# Side-chain swaps in a minibinder against CyaY

The binder covers an exposed β-sheet face of the iron donor protein CyaY from Myxococcota, along with neighboring loops and a short helix. Valines, alanines and a tryptophan give this surface nonpolar patches among its charged and polar groups.

Target sequence: MDETRFDQLGRAELRAIEDAFEDVDPDDVEVSSSDGVLTLELRDGVKVVINTHRAARQIWMAAVASAWKFDYDDATGRWRTAAGDDLRDTIRRLVAERVGVEVPL

Starting binder, 73 residues: RLERILRAMSPNLRRMFEEYLEDYGEEVLRGVDWDELEREVDRAVREAIARGREEQAGLYAYTAVMRYLNRHQ

Backbone model:
Amino acid sequence: MDETRFDQLGRAELRAIEDAFEDVDPDDVEVSSSDGVLTLELRDGVKVVINTHRAARQIWMAAVASAWKFDYDDATGRWRTAAGDDLRDTIRRLVAERVGVEVPL
Amino acid sequence: RLERILRAMSPNLRRMFEEYLEDYGEEVLRGVDWDELEREVDRAVREAIARGREEQAGLYAYTAVMRYLNRHQ
Repeated sequence: MDETRFDQLGRAELRAIEDAFEDVDPDDVEVSSSDGVLTLELRDGVKVVINTHRAARQIWMAAVASAWKFDYDDATGRWRTAAGDDLRDTIRRLVAERVGVEVPL
Repeated sequence: RLERILRAMSPNLRRMFEEYLEDYGEEVLRGVDWDELEREVDRAVREAIARGREEQAGLYAYTAVMRYLNRHQ
């Protein structure tokens, strides 16, 4: 994947994730975005960091002691780990488990 | 200077950050304003402490580093 296409797809994905939190109470999840890094501060105090990695053509996510590396799957238009974990599904489940809020991801 | 930032991170986060730097290579590190980066990392760590989330200070530092590197690519 070339750099321009990655930047476009990566930025769109982070934007879509951020938009999904638009109607979520900021006391449940505080969302911020800056310099290609999206952060979620959950009500229990957990920070989730999602950033693009241009050189690797990946989206990376880190929270607590866990880290994920997502590749773009051209066949589905989804970002997935080598193990098949979906980026948006992972975020949705993490927020539901820790906060009890369903996010339209 | 890099070692100080790395010491703030958990083992898994440190490994991830080291892999990040390896993927970009030495050219990225050569252009780094280490005084500015250290100030931003220090600010992020102080924010973690102020929020009562000192155990996540490494993740706050990681965030600051990622923002810096993205601005300077």

All structures and binding outcomes here come from computed predictions of the interface, not from measurement.

The binder's second helix lies over target His53, Trp60 and Ala62. Its fourth helix crosses the sheet from target Lys47 and Val49 toward Asp35, and the loop preceding that helix meets target Gly45. Each trial makes one swap in the parent sequence, meaning the best binder so far.

## Trial 1: Met66Gln

With Met66Gln, the binder is predicted to bind more weakly, and the swap is dropped. This fourth-helix methionine rests against target Asn51. Glutamine adds a hydrogen bond there, but binder Tyr62 loses its own bond to that asparagine and its contact with target Val49. A new hydrogen bond need not be a net gain.

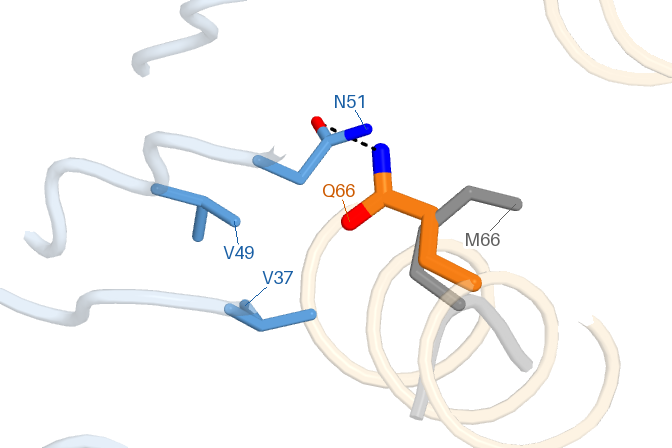
Met66Gln beside target Val37, Val49 and Asn51, with the old side chain gray, the new one orange and target residues blue. Throughout, dashed lines are the polar contacts of just the one model drawn; only those that persist from model to model count as bonds in the text.

## Trial 2: Glu19Trp

Glu19Trp leaves predicted binding about the same and is not kept. In the second helix, a salt bridge to target Lys69 gives way to tryptophan lying against that lysine. Packing may compensate for the lost charge pair, or the pair may contribute little.

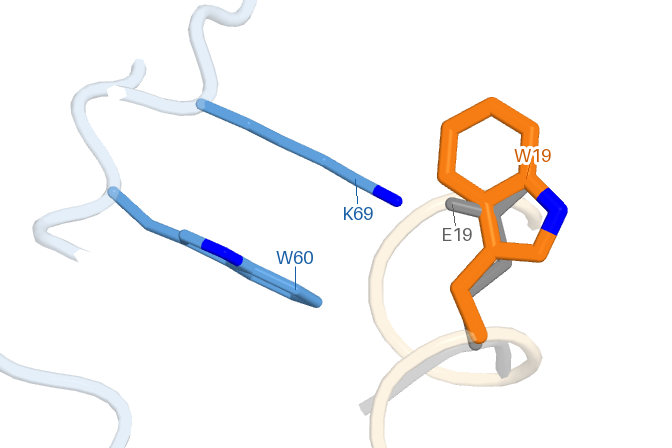
Glu19Trp with target Trp60 and Lys69.

## Trial 3: Arg53Asn

The Arg53Asn variant is predicted to bind more tightly and becomes the parent sequence. The loop arginine forms a salt bridge with target Glu41 and a hydrogen bond to the backbone of target Gly45, and asparagine keeps only the latter. The contacts do not explain the gain, though a shorter side chain may cost less to immobilize.

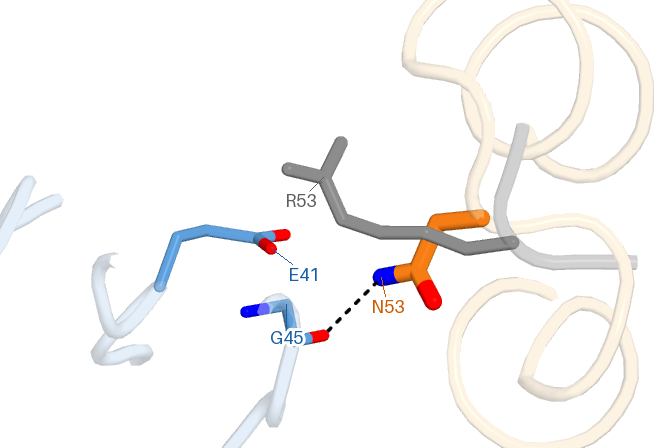
Arg53Asn near target Glu41 and Gly45.

## Trial 4: Asp23Phe

Asp23Phe is predicted to bind far more weakly, so aspartate stays. From the second helix, it hydrogen-bonds to target His53. Phenylalanine touches that histidine as well as target Ala55 and Ala56, but cannot make the bond. The site seems to suit a small polar partner better than a bulky ring.

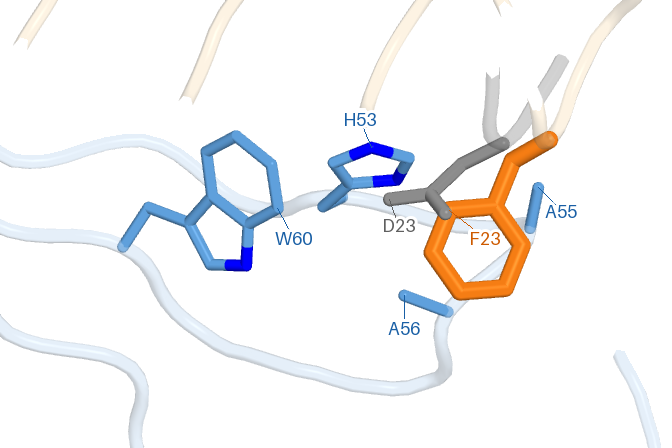
Asp23Phe among target His53, Ala55, Ala56 and Trp60.

## Trial 5: Met16Ile

Predicted binding is essentially unchanged by Met16Ile, and methionine is retained. This second-helix residue sits against target Trp60, Ala62 and Ala67. Isoleucine misses Ala62 but apparently covers enough of the nonpolar patch to substitute.

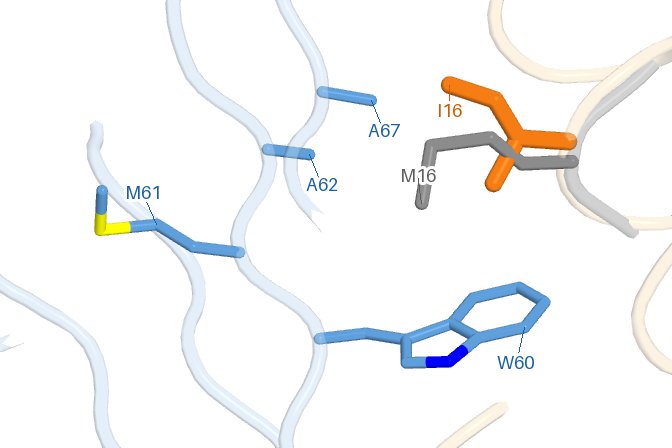
Met16Ile with target Trp60, Met61, Ala62 and Ala67.

## Trial 6: Asn12Asp

Asn12Asp makes no appreciable difference to predicted binding and is set aside. Either side chain only grazes target Ala65 from the second helix, which may be why the added charge matters so little.

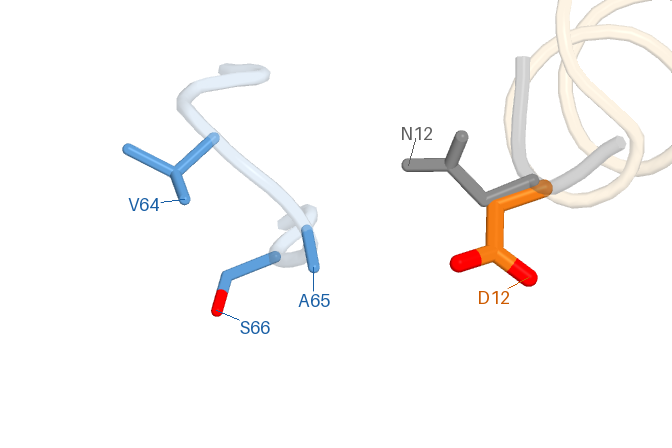
Asn12Asp beside target Val64, Ala65 and Ser66.

## Trial 7: Gln56Trp

A binder carrying Gln56Trp is predicted to bind more weakly, so the parent sequence stands. The loop glutamine hydrogen-bonds to the target backbone at Gly45 and Lys47. Tryptophan gives up the Lys47 bond and reaches target Val64, while binder Leu59 and Thr63 lose contact with target Val49. Its bulk may disturb how the fourth helix sits.

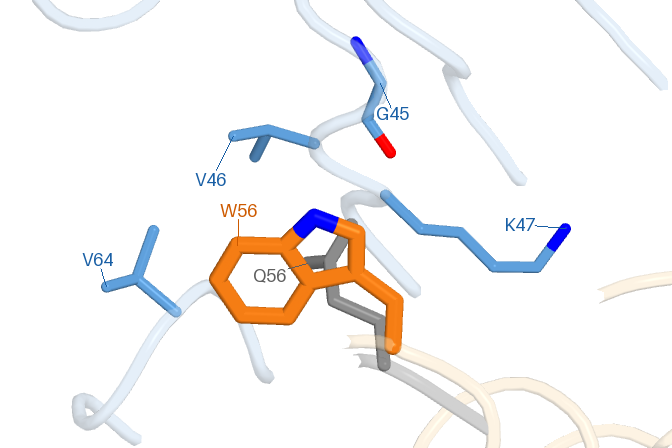
Gln56Trp with target Gly45, Val46, Lys47 and Val64.

## Trial 8: Arg67Tyr

Arg67Tyr is predicted to bind much more weakly and is discarded. The fourth-helix arginine lies along target Ser34, Asp35 and Val37. Tyrosine hydrogen-bonds to target Thr39 but leaves Asp35, which also loses its salt bridge with binder Arg71. A long, positive side chain probably suits this acidic turn better.

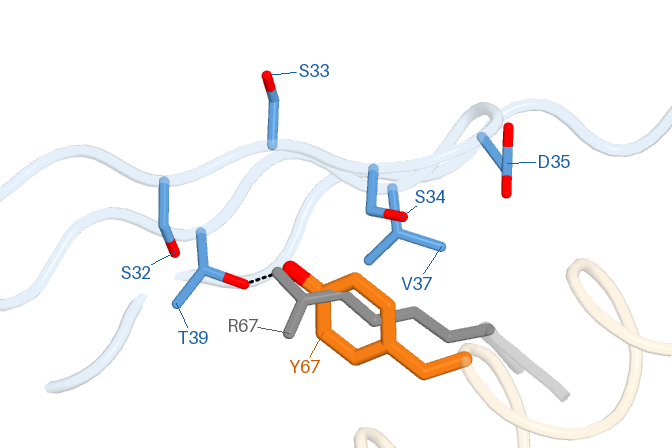
Arg67Tyr near target Ser32 through Asp35, Val37 and Thr39.

## Trial 9: Leu59Tyr

With Leu59Tyr, the design is predicted to bind far more tightly, and the swap joins Arg53Asn in the parent sequence. Leucine, in the fourth helix, touches target Lys47 and Val49. Tyrosine keeps those contacts, extends to target Ala62 and Ala63, and hydrogen-bonds to the target backbone at Ala63 and Val64. Binder Asn12 and Leu13 also gain contacts nearby. The likely advantage is a ring that spans nonpolar surface while carrying a hydroxyl to exposed backbone.

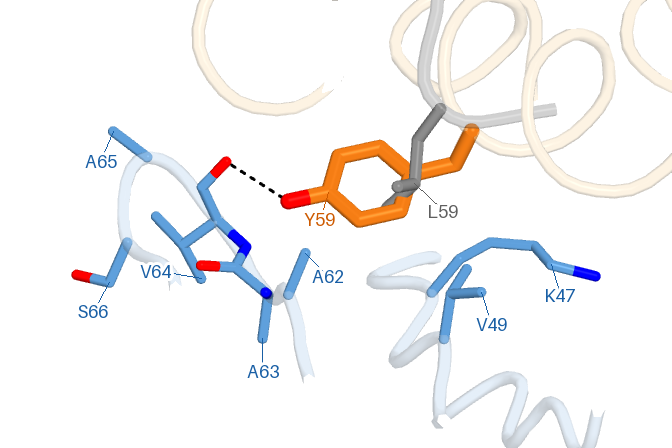
Leu59Tyr among target Lys47, Val49 and Ala62 through Ser66.

## Trial 10: Gln56Phe

Gln56Phe is predicted to bind about as tightly as the new parent sequence and is not adopted. Glutamine's hydrogen bond to the target Lys47 backbone disappears, and the ring lies across target Gly45, Val46 and Lys47. The bond therefore looks replaceable, although the earlier tryptophan had a different parent sequence and is not directly comparable.

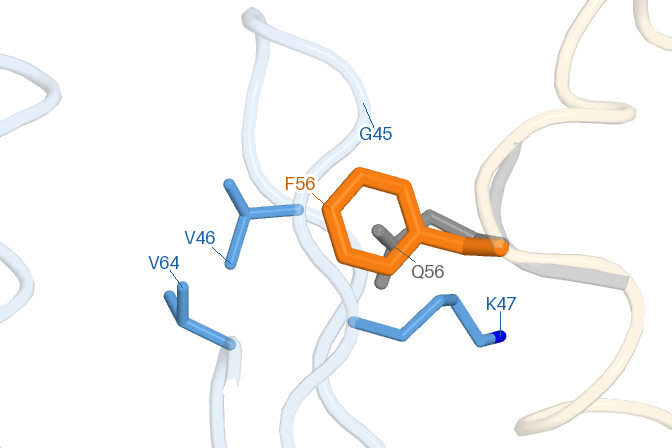
Gln56Phe beside target Gly45, Val46, Lys47 and Val64.

## Trial 11: Tyr59Lys

The Tyr59Lys variant is predicted to bind far more weakly, and tyrosine stays. Lysine still reaches target Lys47, Val49 and Ala63, but loses target Ala62 and the backbone hydrogen bonds. Placing a positive charge beside the target's lysine may add to the cost.

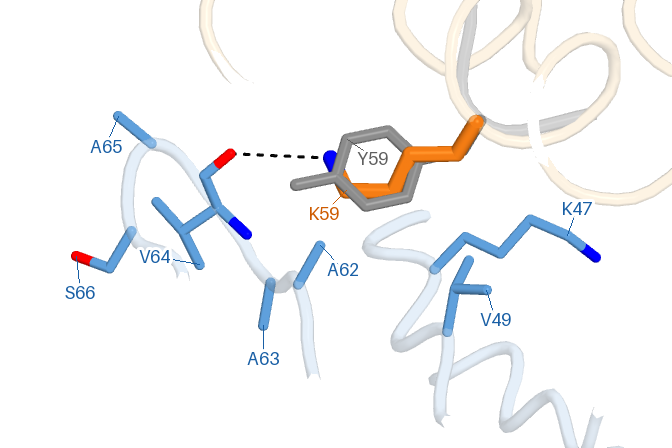
Tyr59Lys with target Lys47, Val49 and Ala62 through Ser66.

## Trial 12: Gln56Arg

Gln56Arg sharply weakens predicted binding and is rejected. Arginine touches target Gly45 and Val46, loses the bond to the target Lys47 backbone, and comes close to target Arg98. Since phenylalanine gives up the same bond without penalty, charge repulsion is the likelier cause. Binder Asp23 also loses its hydrogen bond to target His53.

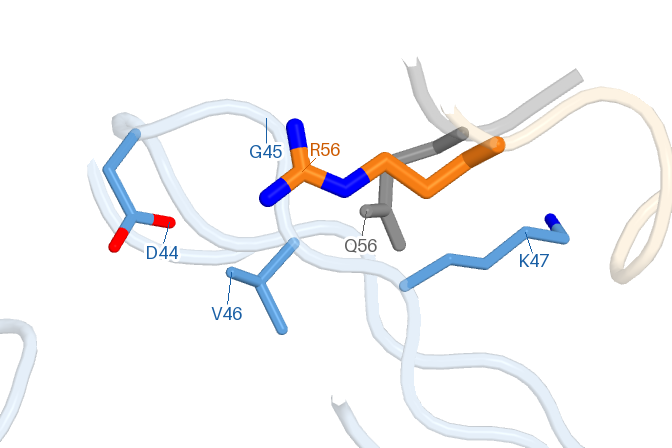
Gln56Arg near target Asp44, Gly45, Val46 and Lys47.

## Trial 13: Tyr24His

Predicted binding holds steady with Tyr24His, which is not carried forward. At this second-helix position, either ring contacts target His53 and Ala55 and hydrogen-bonds to the Ala55 backbone. Tyrosine's further bond to the backbone of target Arg54 appears dispensable.

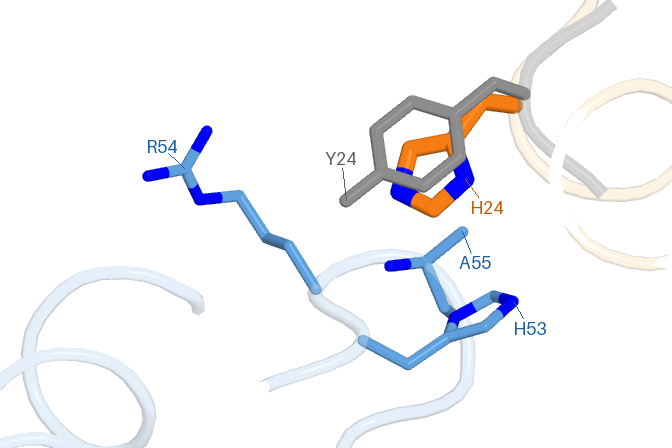
Tyr24His beside target His53, Arg54 and Ala55.

## Trial 14: Met16Ala

Met16Ala is predicted to bind more weakly, so methionine remains. Alanine touches target Trp60 but falls short of target Ala62 and Ala67, and binder Asp23 loses its hold on target His53. Taken with the tolerated isoleucine, this suggests that the patch needs nonpolar bulk more than methionine specifically.

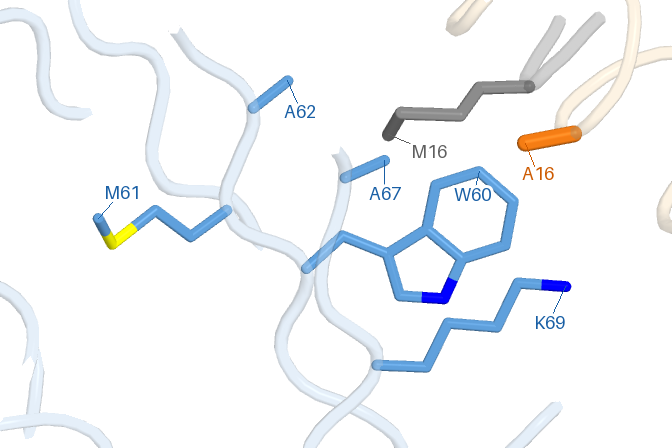
Met16Ala with target Trp60, Met61, Ala62, Ala67 and Lys69.

## Trial 15: Arg67Ser

With Arg67Ser, the binder is predicted to bind far more weakly, and arginine is kept. In this parent sequence, arginine hydrogen-bonds to the target backbone at Ser32, Ser34 and Val37, and to the Ser32 side chain. The replacement serine reaches only target Asp35, where it makes a hydrogen bond. Like tyrosine, it is uncharged and seems unable to engage the whole turn.

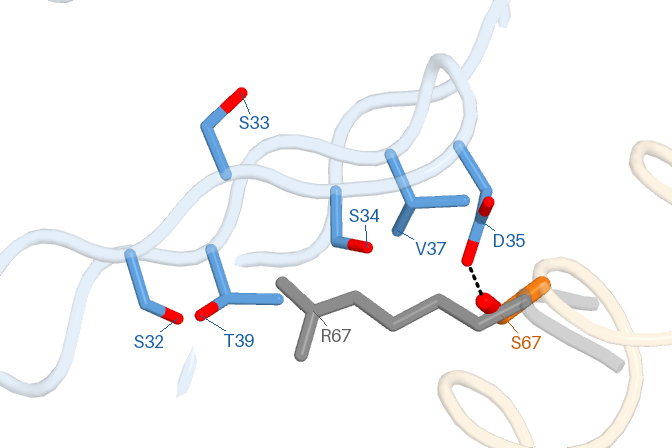
Arg67Ser beside target Ser32 through Asp35, Val37 and Thr39.

## Trial 16: Tyr60Asn

Tyr60Asn weakens predicted binding, leaving the parent sequence as it is. This fourth-helix tyrosine leans on target Lys47 and hydrogen-bonds to target Glu41. Asparagine touches and bonds to the lysine but loses the glutamate, probably for lack of reach. Binder Tyr59 and Arg67 also lose some of their backbone bonding.

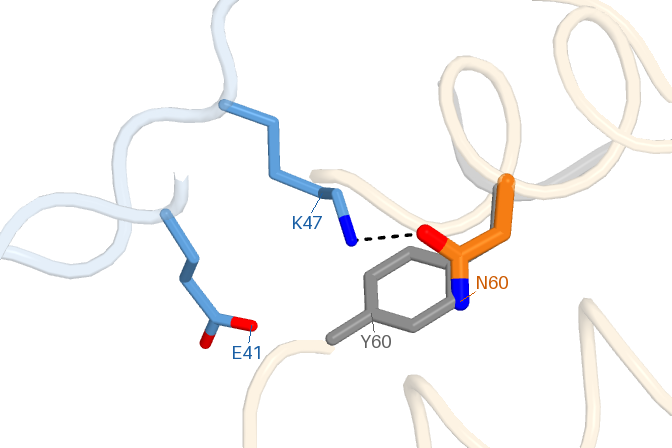
Tyr60Asn with target Glu41 and Lys47.

## Trial 17: Tyr59Ile

The Tyr59Ile variant is predicted to bind more weakly and is not kept. Like the earlier leucine, isoleucine contacts target Lys47 and Val49 without bonding to the target backbone at Ala63 and Val64. Nonpolar contact alone seems insufficient to match tyrosine, although no variant separates the ring's contribution from the hydroxyl's.

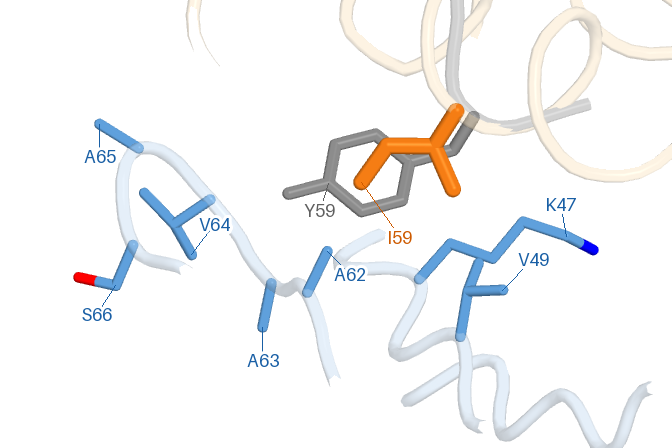
Tyr59Ile among target Lys47, Val49 and Ala62 through Ser66.

## Arg53Asn + Leu59Tyr

The best design overall carries Arg53Asn + Leu59Tyr. It is predicted to bind far more tightly than the starting binder, and its interface is modelled with confidence.

Final sequence: RLERILRAMSPNLRRMFEEYLEDYGEEVLRGVDWDELEREVDRAVREAIARGNEEQAGYYAYTAVMRYLNRHQ

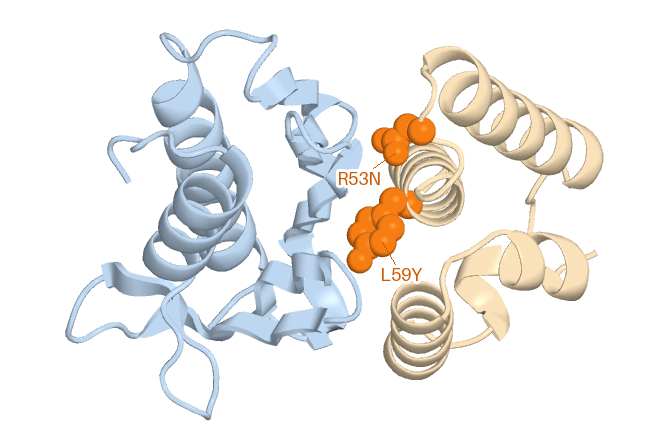
The whole final complex, with the target pale blue, the binder pale orange and the side chains changed by Arg53Asn + Leu59Tyr as orange spheres.

## What CyaY wants from a binder

The predictions favor side chains that lie along this surface and also hydrogen-bond to its exposed backbone. The clearest cases are binder Tyr59, bridging from target Lys47 and Val49 to Ala63 and Val64, and binder Arg67, spanning the turn around target Asp35. Leucine, isoleucine and lysine fall short at the former position, as do tyrosine and serine at the latter.

Around these anchors, the favored binder has a sizeable nonpolar residue at 16 over target Trp60 and Ala67, aspartate at 23 for target His53, and tyrosine at 60 to reach target Glu41. Asparagine is preferred to arginine at binder position 53, and methionine to glutamine at 66, for less certain reasons. Binder positions 12, 19 and 24 each tolerate the one alternative tried, and 56 accepts glutamine or phenylalanine.

The predictions argue against tryptophan at binder position 56, and more strongly against arginine there, near target Arg98. They also caution against trading a well-placed polar group for extra nonpolar contact: phenylalanine at binder position 23 touches more of the target, yet is expected to bind far more weakly.